Designing an antibody Fv against a DUF1653 protein

The target is a DUF1653 domain-containing protein from Lishizhenia, or possibly one domain of it: MEHKVKDFPQYRRLFNGKSYYKITSSSEFVELQQVGEKWFCYQIKAAQYFEILRLNDMLETSDLYLEIPAQEYLTIEQQIAD

The starting Fv, with its heavy and light chains each numbered sequentially, is: VH: EVQLQESGPSLVKPSQTLSLTCSVTGDSVSDNLWSWIRKFPGNKLEYMGYINQDGDTYYHPSLKSRISITRDTSKNQYYLQLNSVTTEDTATYYCASSFRYVWGAGTTVTVSS VL: DIVLTQSPATLSVTPGDSVSLSCRASQSVNNLFHWYQQKSHESPRLLIKYATFLMSGIPSRFSGSGSGTDFTLSINSVETEDFGMYFCQQFFNQYATFGGGTKLEIK

Predicted structure:
Amino acid sequence: MEHKVKDFPQYRRLFNGKSYYKITSSSEFVELQQVGEKWFCYQIKAAQYFEILRLNDMLETSDLYLEIPAQEYLTIEQQIAD
Amino acid sequence: EVQLQESGPSLVKPSQTLSLTCSVTGDSVSDNLWSWIRKFPGNKLEYMGYINQDGDTYYHPSLKSRISITRDTSKNQYYLQLNSVTTEDTATYYCASSFRYVWGAGTTVTVSS
Amino acid sequence: DIVLTQSPATLSVTPGDSVSLSCRASQSVNNLFHWYQQKSHESPRLLIKYATFLMSGIPSRFSGSGSGTDFTLSINSVETEDFGMYFCQQFFNQYATFGGGTKLEIK
């Protein structure tokens, strides 16, 4: 038996590279989303059905949401702060 | 691997309450989003509602006055109650794990006098 | 309610034909949209997540496209095991809804 949710934060990249995620709890995450050439930051508390499903899909560590090192996420996050 | 199995009566009389059980193995009932879905004669699917990890429920608006979804974590089961059934509630009922995208085999319930 | 309209209701094809199944939403659901297959005497099986993501174990002849209101499931060179019902599902709201289904049958 292996639990998908053990320690936070966890970091993911969408398979197409257009979103990065920092999962901060079993119900909360940050999404860095690329729109055009710009990145936007969204803080999400998963309460709606689709948010709960997305968060679970991220925790599953699949070909859809790739597990990444924290530094890969932070590099993108720094671009937004600039 | 998660597995789901529906159980309950195959025949219910009009105006009675339909009660179904979903037995879950391979996952904890408290660690998933558990759904009830039904398929009418003619192959139309209706998403009836769900119970989430925290025990909160959401129901299709057309059923909200008649439906209840509950769980028992000690038995690793969750339940459907549908009150005041009519012949229009005749369908195959599926329980499903929304996180795992796995459905039970379904149980056919006929509502007839 | 968000209504999903699938067309055609029935597709009769010969194995080897390529087909496209349409699903149209009454309002935008972004990519919060799945495709399911249900073969005779089986439970529904998820084919494609989020409009375009092919599930592991599903043959590469299946693909999904679209976003917003117009979605397409394509099957390149239909095989005999592909016959059955195909349902679209949206989950943009607080609960899911399904399309009416497309039956893929042998000609």

All structures and outcomes here are inferred from a structure prediction model, and none is measured.

What happens if a candidate combines heavy F99N, heavy R100E and light K49R? In CDR-H3, heavy Phe99 rests against target Ile52, Leu53 and Asn56, while heavy Arg100 forms a salt bridge with target Glu60. Light Lys49 pairs with target Asp57.

Prediction: The candidate scores far below the starting design, and the model cannot place it reliably. Losing a hydrophobic ring and setting a negative charge beside target Glu60 are both plausible causes.

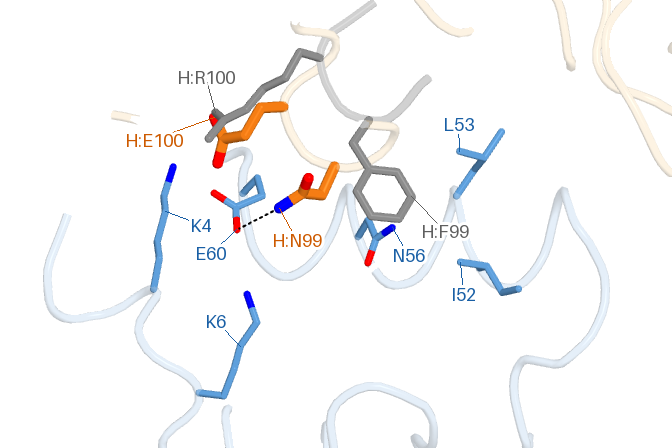
Heavy F99N and R100E are shown near target Ile52, Leu53, Asn56 and Glu60, with old side chains gray, new ones orange and target residues blue. Throughout, dashed lines are the polar contacts of just the one model drawn; the text follows the consensus of the predictions, so the two can differ.

What about heavy Y50N with light F91Y? Both original rings touch target Tyr49, and light Phe91, in CDR-L3, also meets target Phe50 and Leu53.

Prediction: By the model, this pair is less likely to bind than the start. No dependable structure emerges, but a smaller side chain or an added hydroxyl may suit this hydrophobic patch poorly.

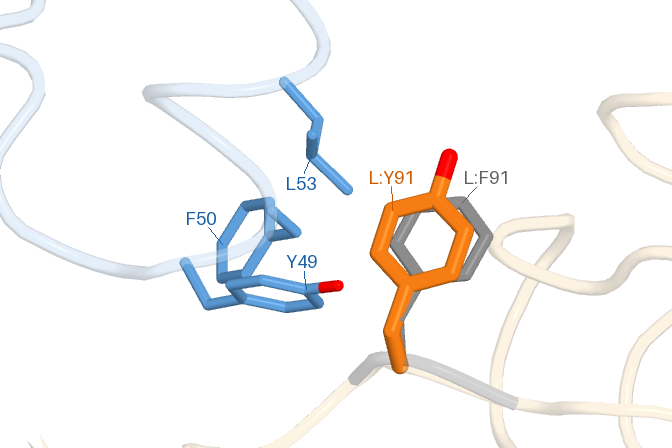
Light F91Y is overlaid on the earlier design's pose beside target Tyr49, Phe50 and Leu53.

How do light L32N and F92L fare together? Light Leu32, in CDR-L1, lies against target Phe50, which light Phe92 only grazes.

Prediction: The candidate scores about level with the start, which stays in place. Both new residues contact target Phe50, and light Asn32 hydrogen-bonds to target Arg54. The contacts do not explain why no gain follows.

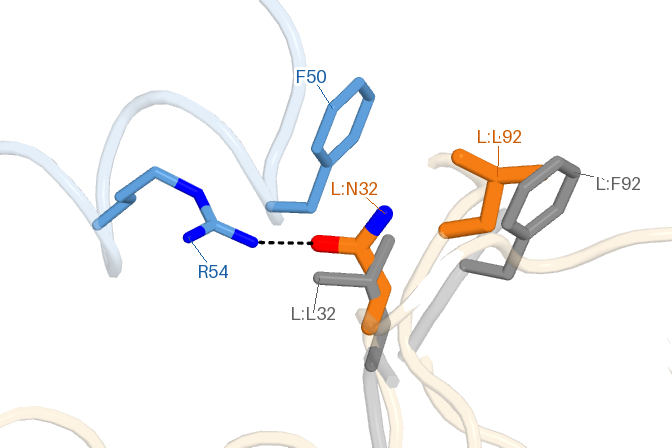
Light L32N and F92L appear with target Phe50 and Arg54.

Suppose the substitutions are heavy L33I and light Y50E: what follows? Heavy Leu33 touches target Tyr49 and Ile52. Light Tyr50, in CDR-L2, lies against target Arg54, Asp57 and Leu64 and hydrogen-bonds to the aspartate.

Prediction: This scores below the start, with its placement uncertain. The glutamate may be repelled by target Asp57, though the isoleucine could also contribute.

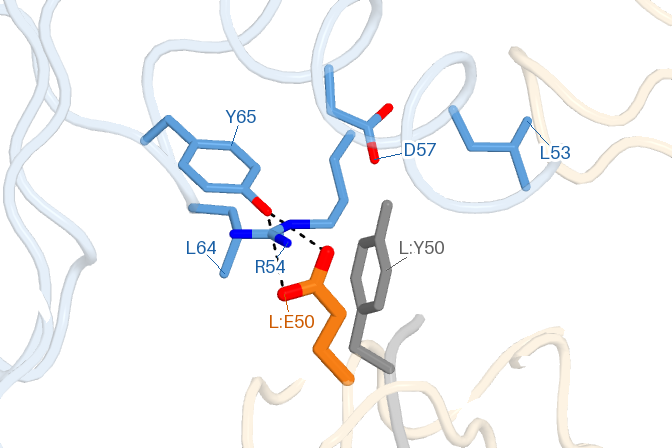
Light Y50E is shown among target Arg54, Asp57 and Leu64.

What do heavy S28L, heavy R100K and light F53H do? Heavy Ser28 has no stable contact, heavy Arg100 pairs with target Glu60, and light Phe53, in CDR-L2, touches target Phe15, Asp63 and Leu64.

Prediction: The candidate scores above the start and becomes the best design so far. Heavy Leu28 reaches target Met1, heavy Lys100 keeps the salt bridge, and light His53 trades the contact with target Phe15 for a hydrogen bond to target Asp63. A polar ring probably suits that carboxylate, but any of the three could be responsible.

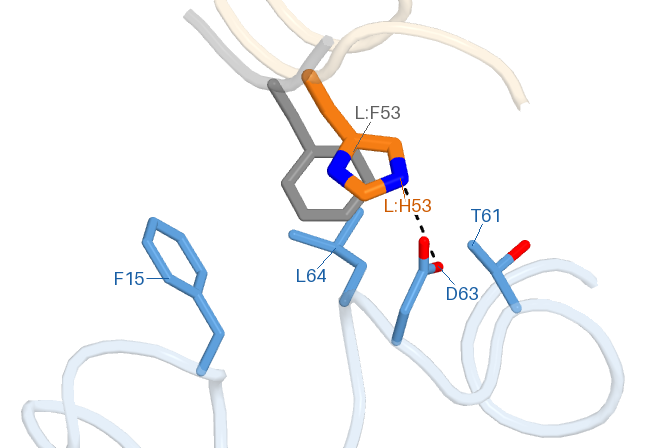
Light F53H appears beside target Phe15, Thr61, Asp63 and Leu64.

Where do heavy Y50H, light F91T and light F92H take this design? The old rings respectively contact target Tyr49, span target Tyr49, Phe50 and Leu53, and brush target Phe50.

Prediction: Binding is less likely, by the model. Light Thr91 misses target Phe50, the histidines add no contacts, and heavy Tyr47 loses its hydrogen bond to target Tyr49. Smaller, more polar residues seem to cover this patch less well.

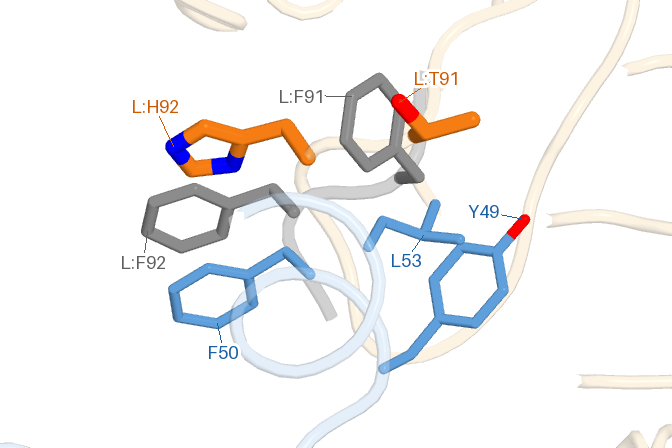
Light F91T and F92H are drawn with target Tyr49, Phe50 and Leu53.

What if CDR-L3 takes light F92L and Y95P? Light Phe92 skims target Phe50, and light Tyr95 hardly reaches target Tyr49.

Prediction: This scores above the best design so far, and both substitutions carry forward. Light Leu92 settles against target Phe50. Light Pro95 makes no lasting contact, but light Gln94 now meets target Tyr49 and heavy Tyr101 presses against target Asp57. Leucine may fit better, and proline may reshape the loop.

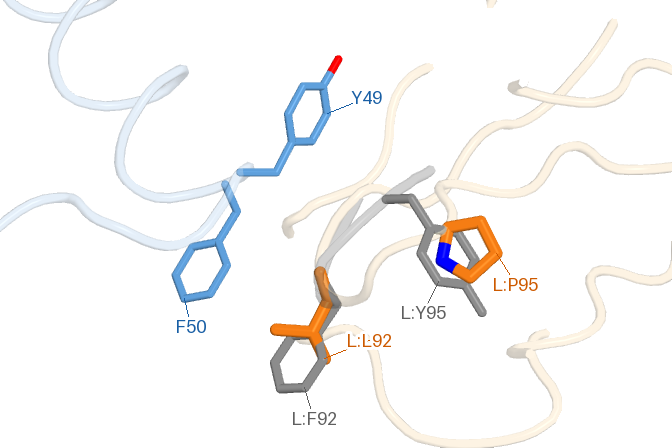
Light F92L and Y95P are shown near target Tyr49 and Phe50.

How does CDR-H3 respond to heavy F99W and Y101F? Heavy Phe99 sits against target Ile52, Leu53 and Asn56, and heavy Tyr101 hydrogen-bonds to target Asp57.

Prediction: The model rates it far less likely to bind than the best design so far and finds no convincing arrangement. Tryptophan may be too bulky, and phenylalanine has no hydroxyl to offer the aspartate.

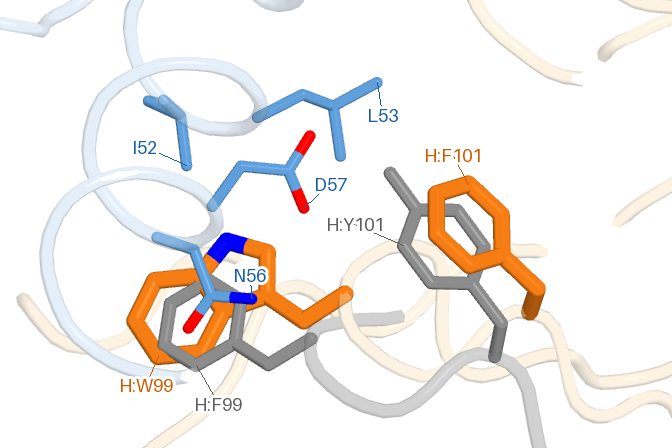
Heavy F99W and Y101F appear with target Ile52, Leu53, Asn56 and Asp57.

And heavy F99L and Y101D, together with light K49R? Heavy Phe99 lies along the target's helix, heavy Tyr101 and light Lys49 both engage target Asp57, and the lysine also hydrogen-bonds to target Thr61.

Prediction: The candidate falls far below the best design so far. Its contacts cannot be read reliably, but a new carboxylate near target Asp57 is a reasonable suspect.

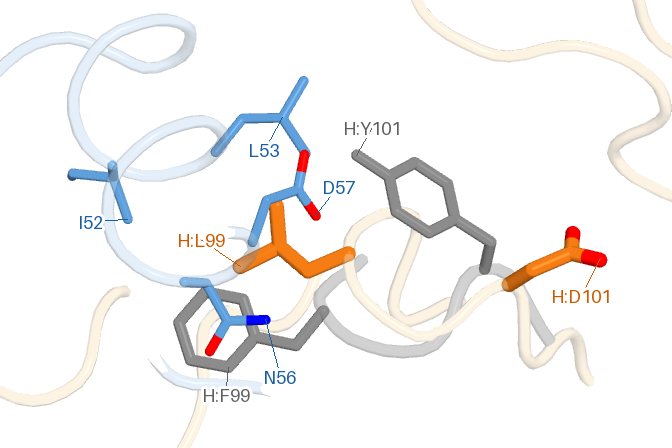
Heavy F99L and Y101D are drawn beside target Ile52, Leu53, Asn56 and Asp57.

What comes of light Y50W with light L92E? Light Tyr50 touches target Asp57 and Leu64, and light Leu92 touches target Phe50.

Prediction: It scores below the best design so far. Light Trp50 keeps the hydrogen bond to target Asp57 but exchanges target Leu64 for Arg54, while light Glu92 only grazes target Gln48 and Phe50. Heavy Tyr101 and light His53 also lose packing. The larger ring may disturb its neighbours, and a charge probably suits target Phe50 poorly.

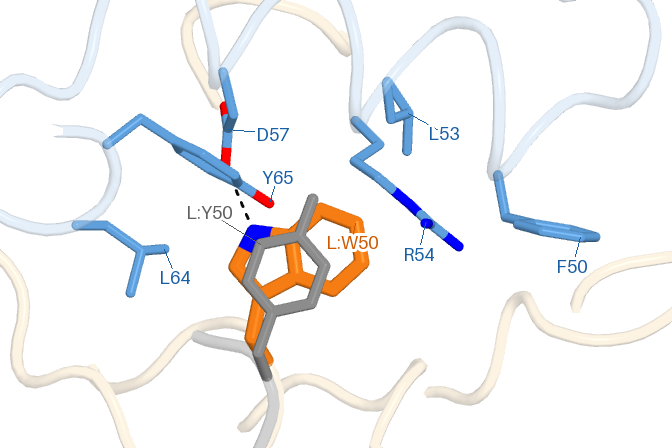
Light Y50W is shown with target Arg54, Asp57 and Leu64.

How does a candidate with heavy K100W, light Y50V and light F91L compare? Heavy Lys100 forms a salt bridge with target Glu60 while sitting near the like charge of target Lys4. Light Tyr50 hydrogen-bonds to target Asp57, and light Phe91 covers target Tyr49, Phe50 and Leu53.

Prediction: By the model, it is far less likely to bind than the best design so far, and no trustworthy complex results. The new side chains can supply neither the salt bridge nor the hydroxyl, and leucine offers less surface than phenylalanine. Any of these losses could matter.

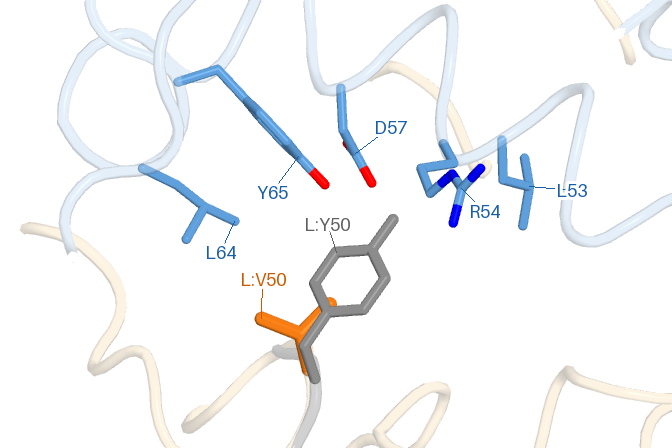
Light Y50V is overlaid on the earlier design's pose near target Arg54, Asp57 and Leu64.

Light Leu32 and Leu92 both rest on target Phe50, so what do light L32W and L92Y change?

Prediction: The modelled chance of binding drops below that of the best design so far. Both rings still contact target Phe50, and light Trp32 adds target Arg54, so the contacts alone do not account for the decline.

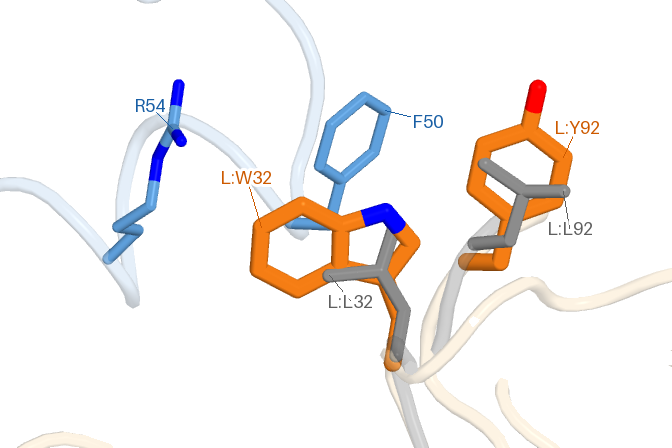
Light L32W and L92Y appear beside target Phe50 and Arg54.

What is the effect of heavy S35D with light L92F? Heavy Ser35, in CDR-H1, just reaches target Tyr49, and light Leu92 lies against target Phe50.

Prediction: This candidate scores below the best design so far. Heavy Asp35 gains a hydrogen bond to target Tyr49 while heavy Tyr47 loses its own, and heavy Ser98 picks up target Leu53. Light Phe92 only brushes target Gln48 and Phe50. One hydrogen bond may simply replace another, leaving the looser fit at light position 92 uncompensated.

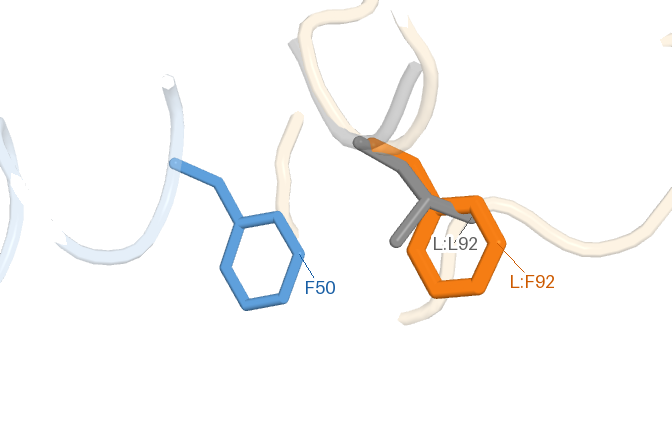
Light L92F is drawn next to target Phe50.

Where does heavy F99L lead when paired with light H53F? Heavy Phe99 contacts target Ile52, Leu53 and Asn56, and light His53 touches target Asp63 and Leu64, hydrogen-bonding to the aspartate.

Prediction: The model judges binding less likely than for the best design so far. Heavy Leu99 keeps the backbone hydrogen bond to target Asn56 but no longer reaches target Ile52. Light Phe53 keeps the packing without the hydrogen bond, and light Lys49 loses its bond to target Thr61. Either the shorter reach or the missing polar group could explain the result.

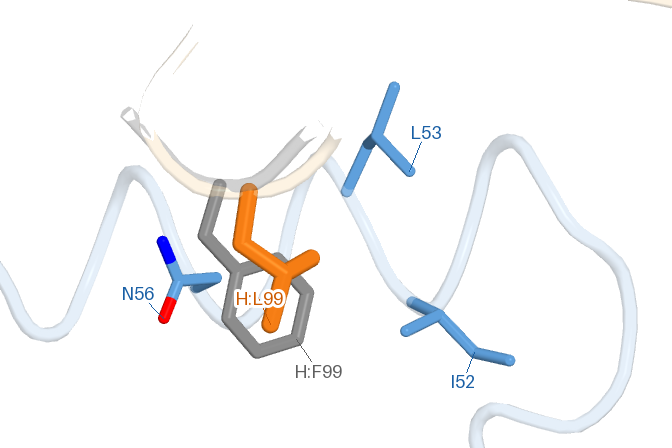
Heavy F99L is shown with target Ile52, Leu53 and Asn56.

What should we expect from heavy S98I, light K49H and light F91Y? Heavy Ser98, in CDR-H3, hydrogen-bonds to target Tyr49. Light Lys49, a framework residue, engages target Asp57 and Thr61, and light Phe91 rests on target Tyr49, Phe50 and Leu53.

Prediction: The combination scores far below the best design so far, with a placement too uncertain to interpret. Isoleucine lacks serine's hydroxyl, histidine is usually uncharged, and tyrosine brings a polar group to a hydrophobic patch, so all three may contribute.

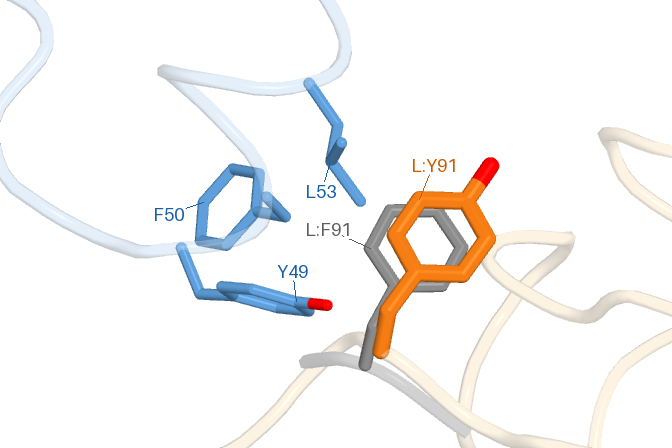
Light F91Y appears among target Tyr49, Phe50 and Leu53.

What do heavy S30A and light L32F bring? Heavy Ser30, in CDR-H1, makes no consistent contact, and light Leu32 touches target Phe50.

Prediction: This candidate is more likely to bind, by the model, and replaces the best design so far. Heavy Ala30 also has no stable contact, and light Phe32 stays on target Phe50. Elsewhere, light Lys49 adds packing against target Asp57, while heavy Phe99 loses target Leu53. Two phenyl rings may fit well together, but the contacts do not clearly explain the gain or say which substitution brings it.

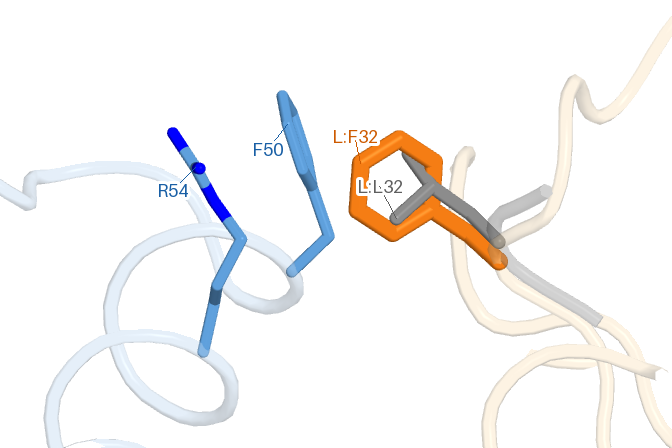
Light L32F is shown beside target Phe50 and Arg54.

That candidate is the best design overall, carrying heavy S28L, S30A and R100K with light L32F, F53H, F92L and Y95P. It scores far above the start, though the model is only moderately confident of its interface. Its sequence is: VH: EVQLQESGPSLVKPSQTLSLTCSVTGDLVADNLWSWIRKFPGNKLEYMGYINQDGDTYYHPSLKSRISITRDTSKNQYYLQLNSVTTEDTATYYCASSFKYVWGAGTTVTVSS VL: DIVLTQSPATLSVTPGDSVSLSCRASQSVNNFFHWYQQKSHESPRLLIKYATHLMSGIPSRFSGSGSGTDFTLSINSVETEDFGMYFCQQFLNQPATFGGGTKLEIK

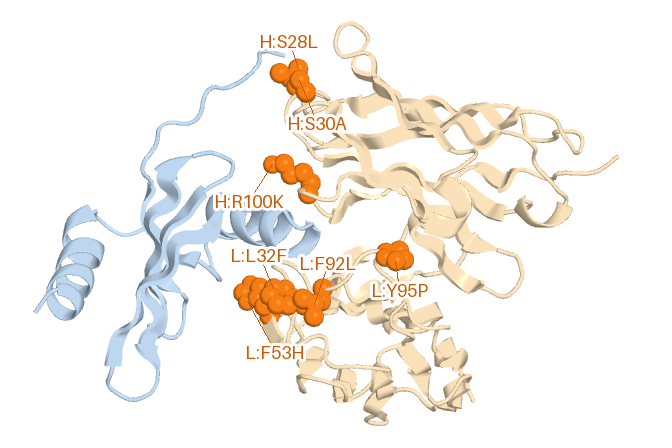
The whole final complex is shown with the target pale blue, the binder pale orange and the side chains that differ from the start as orange spheres.

So what does this target want from a binder? Every candidate changes several residues, so the preference at any one position is an inference. The predictions favor hydrophobic cover for target Tyr49, Phe50, Ile52 and Leu53: phenylalanine at heavy 99, light 91 and light 32, tyrosine at heavy 50, and leucine at heavy 33 and light 92. Heavy Tyr47 and Ser98 add hydrogen bonds to target Tyr49.

For the acidic residues nearby, they favor positive charges and hydrogen-bond donors. Light Lys49, light Tyr50 and heavy Tyr101 surround target Asp57, heavy Lys100 pairs with target Glu60, and light His53 meets target Asp63. Heavy Leu28 and Asp31 extend the interface to the target's N-terminus.

The predictions disfavor carboxylates facing target Asp57 or Glu60, the loss of donors to the acidic residues, and replacement of heavy Phe99 or light Phe91. Extra bulk is no sure gain either, since every candidate that introduces a tryptophan scores lower.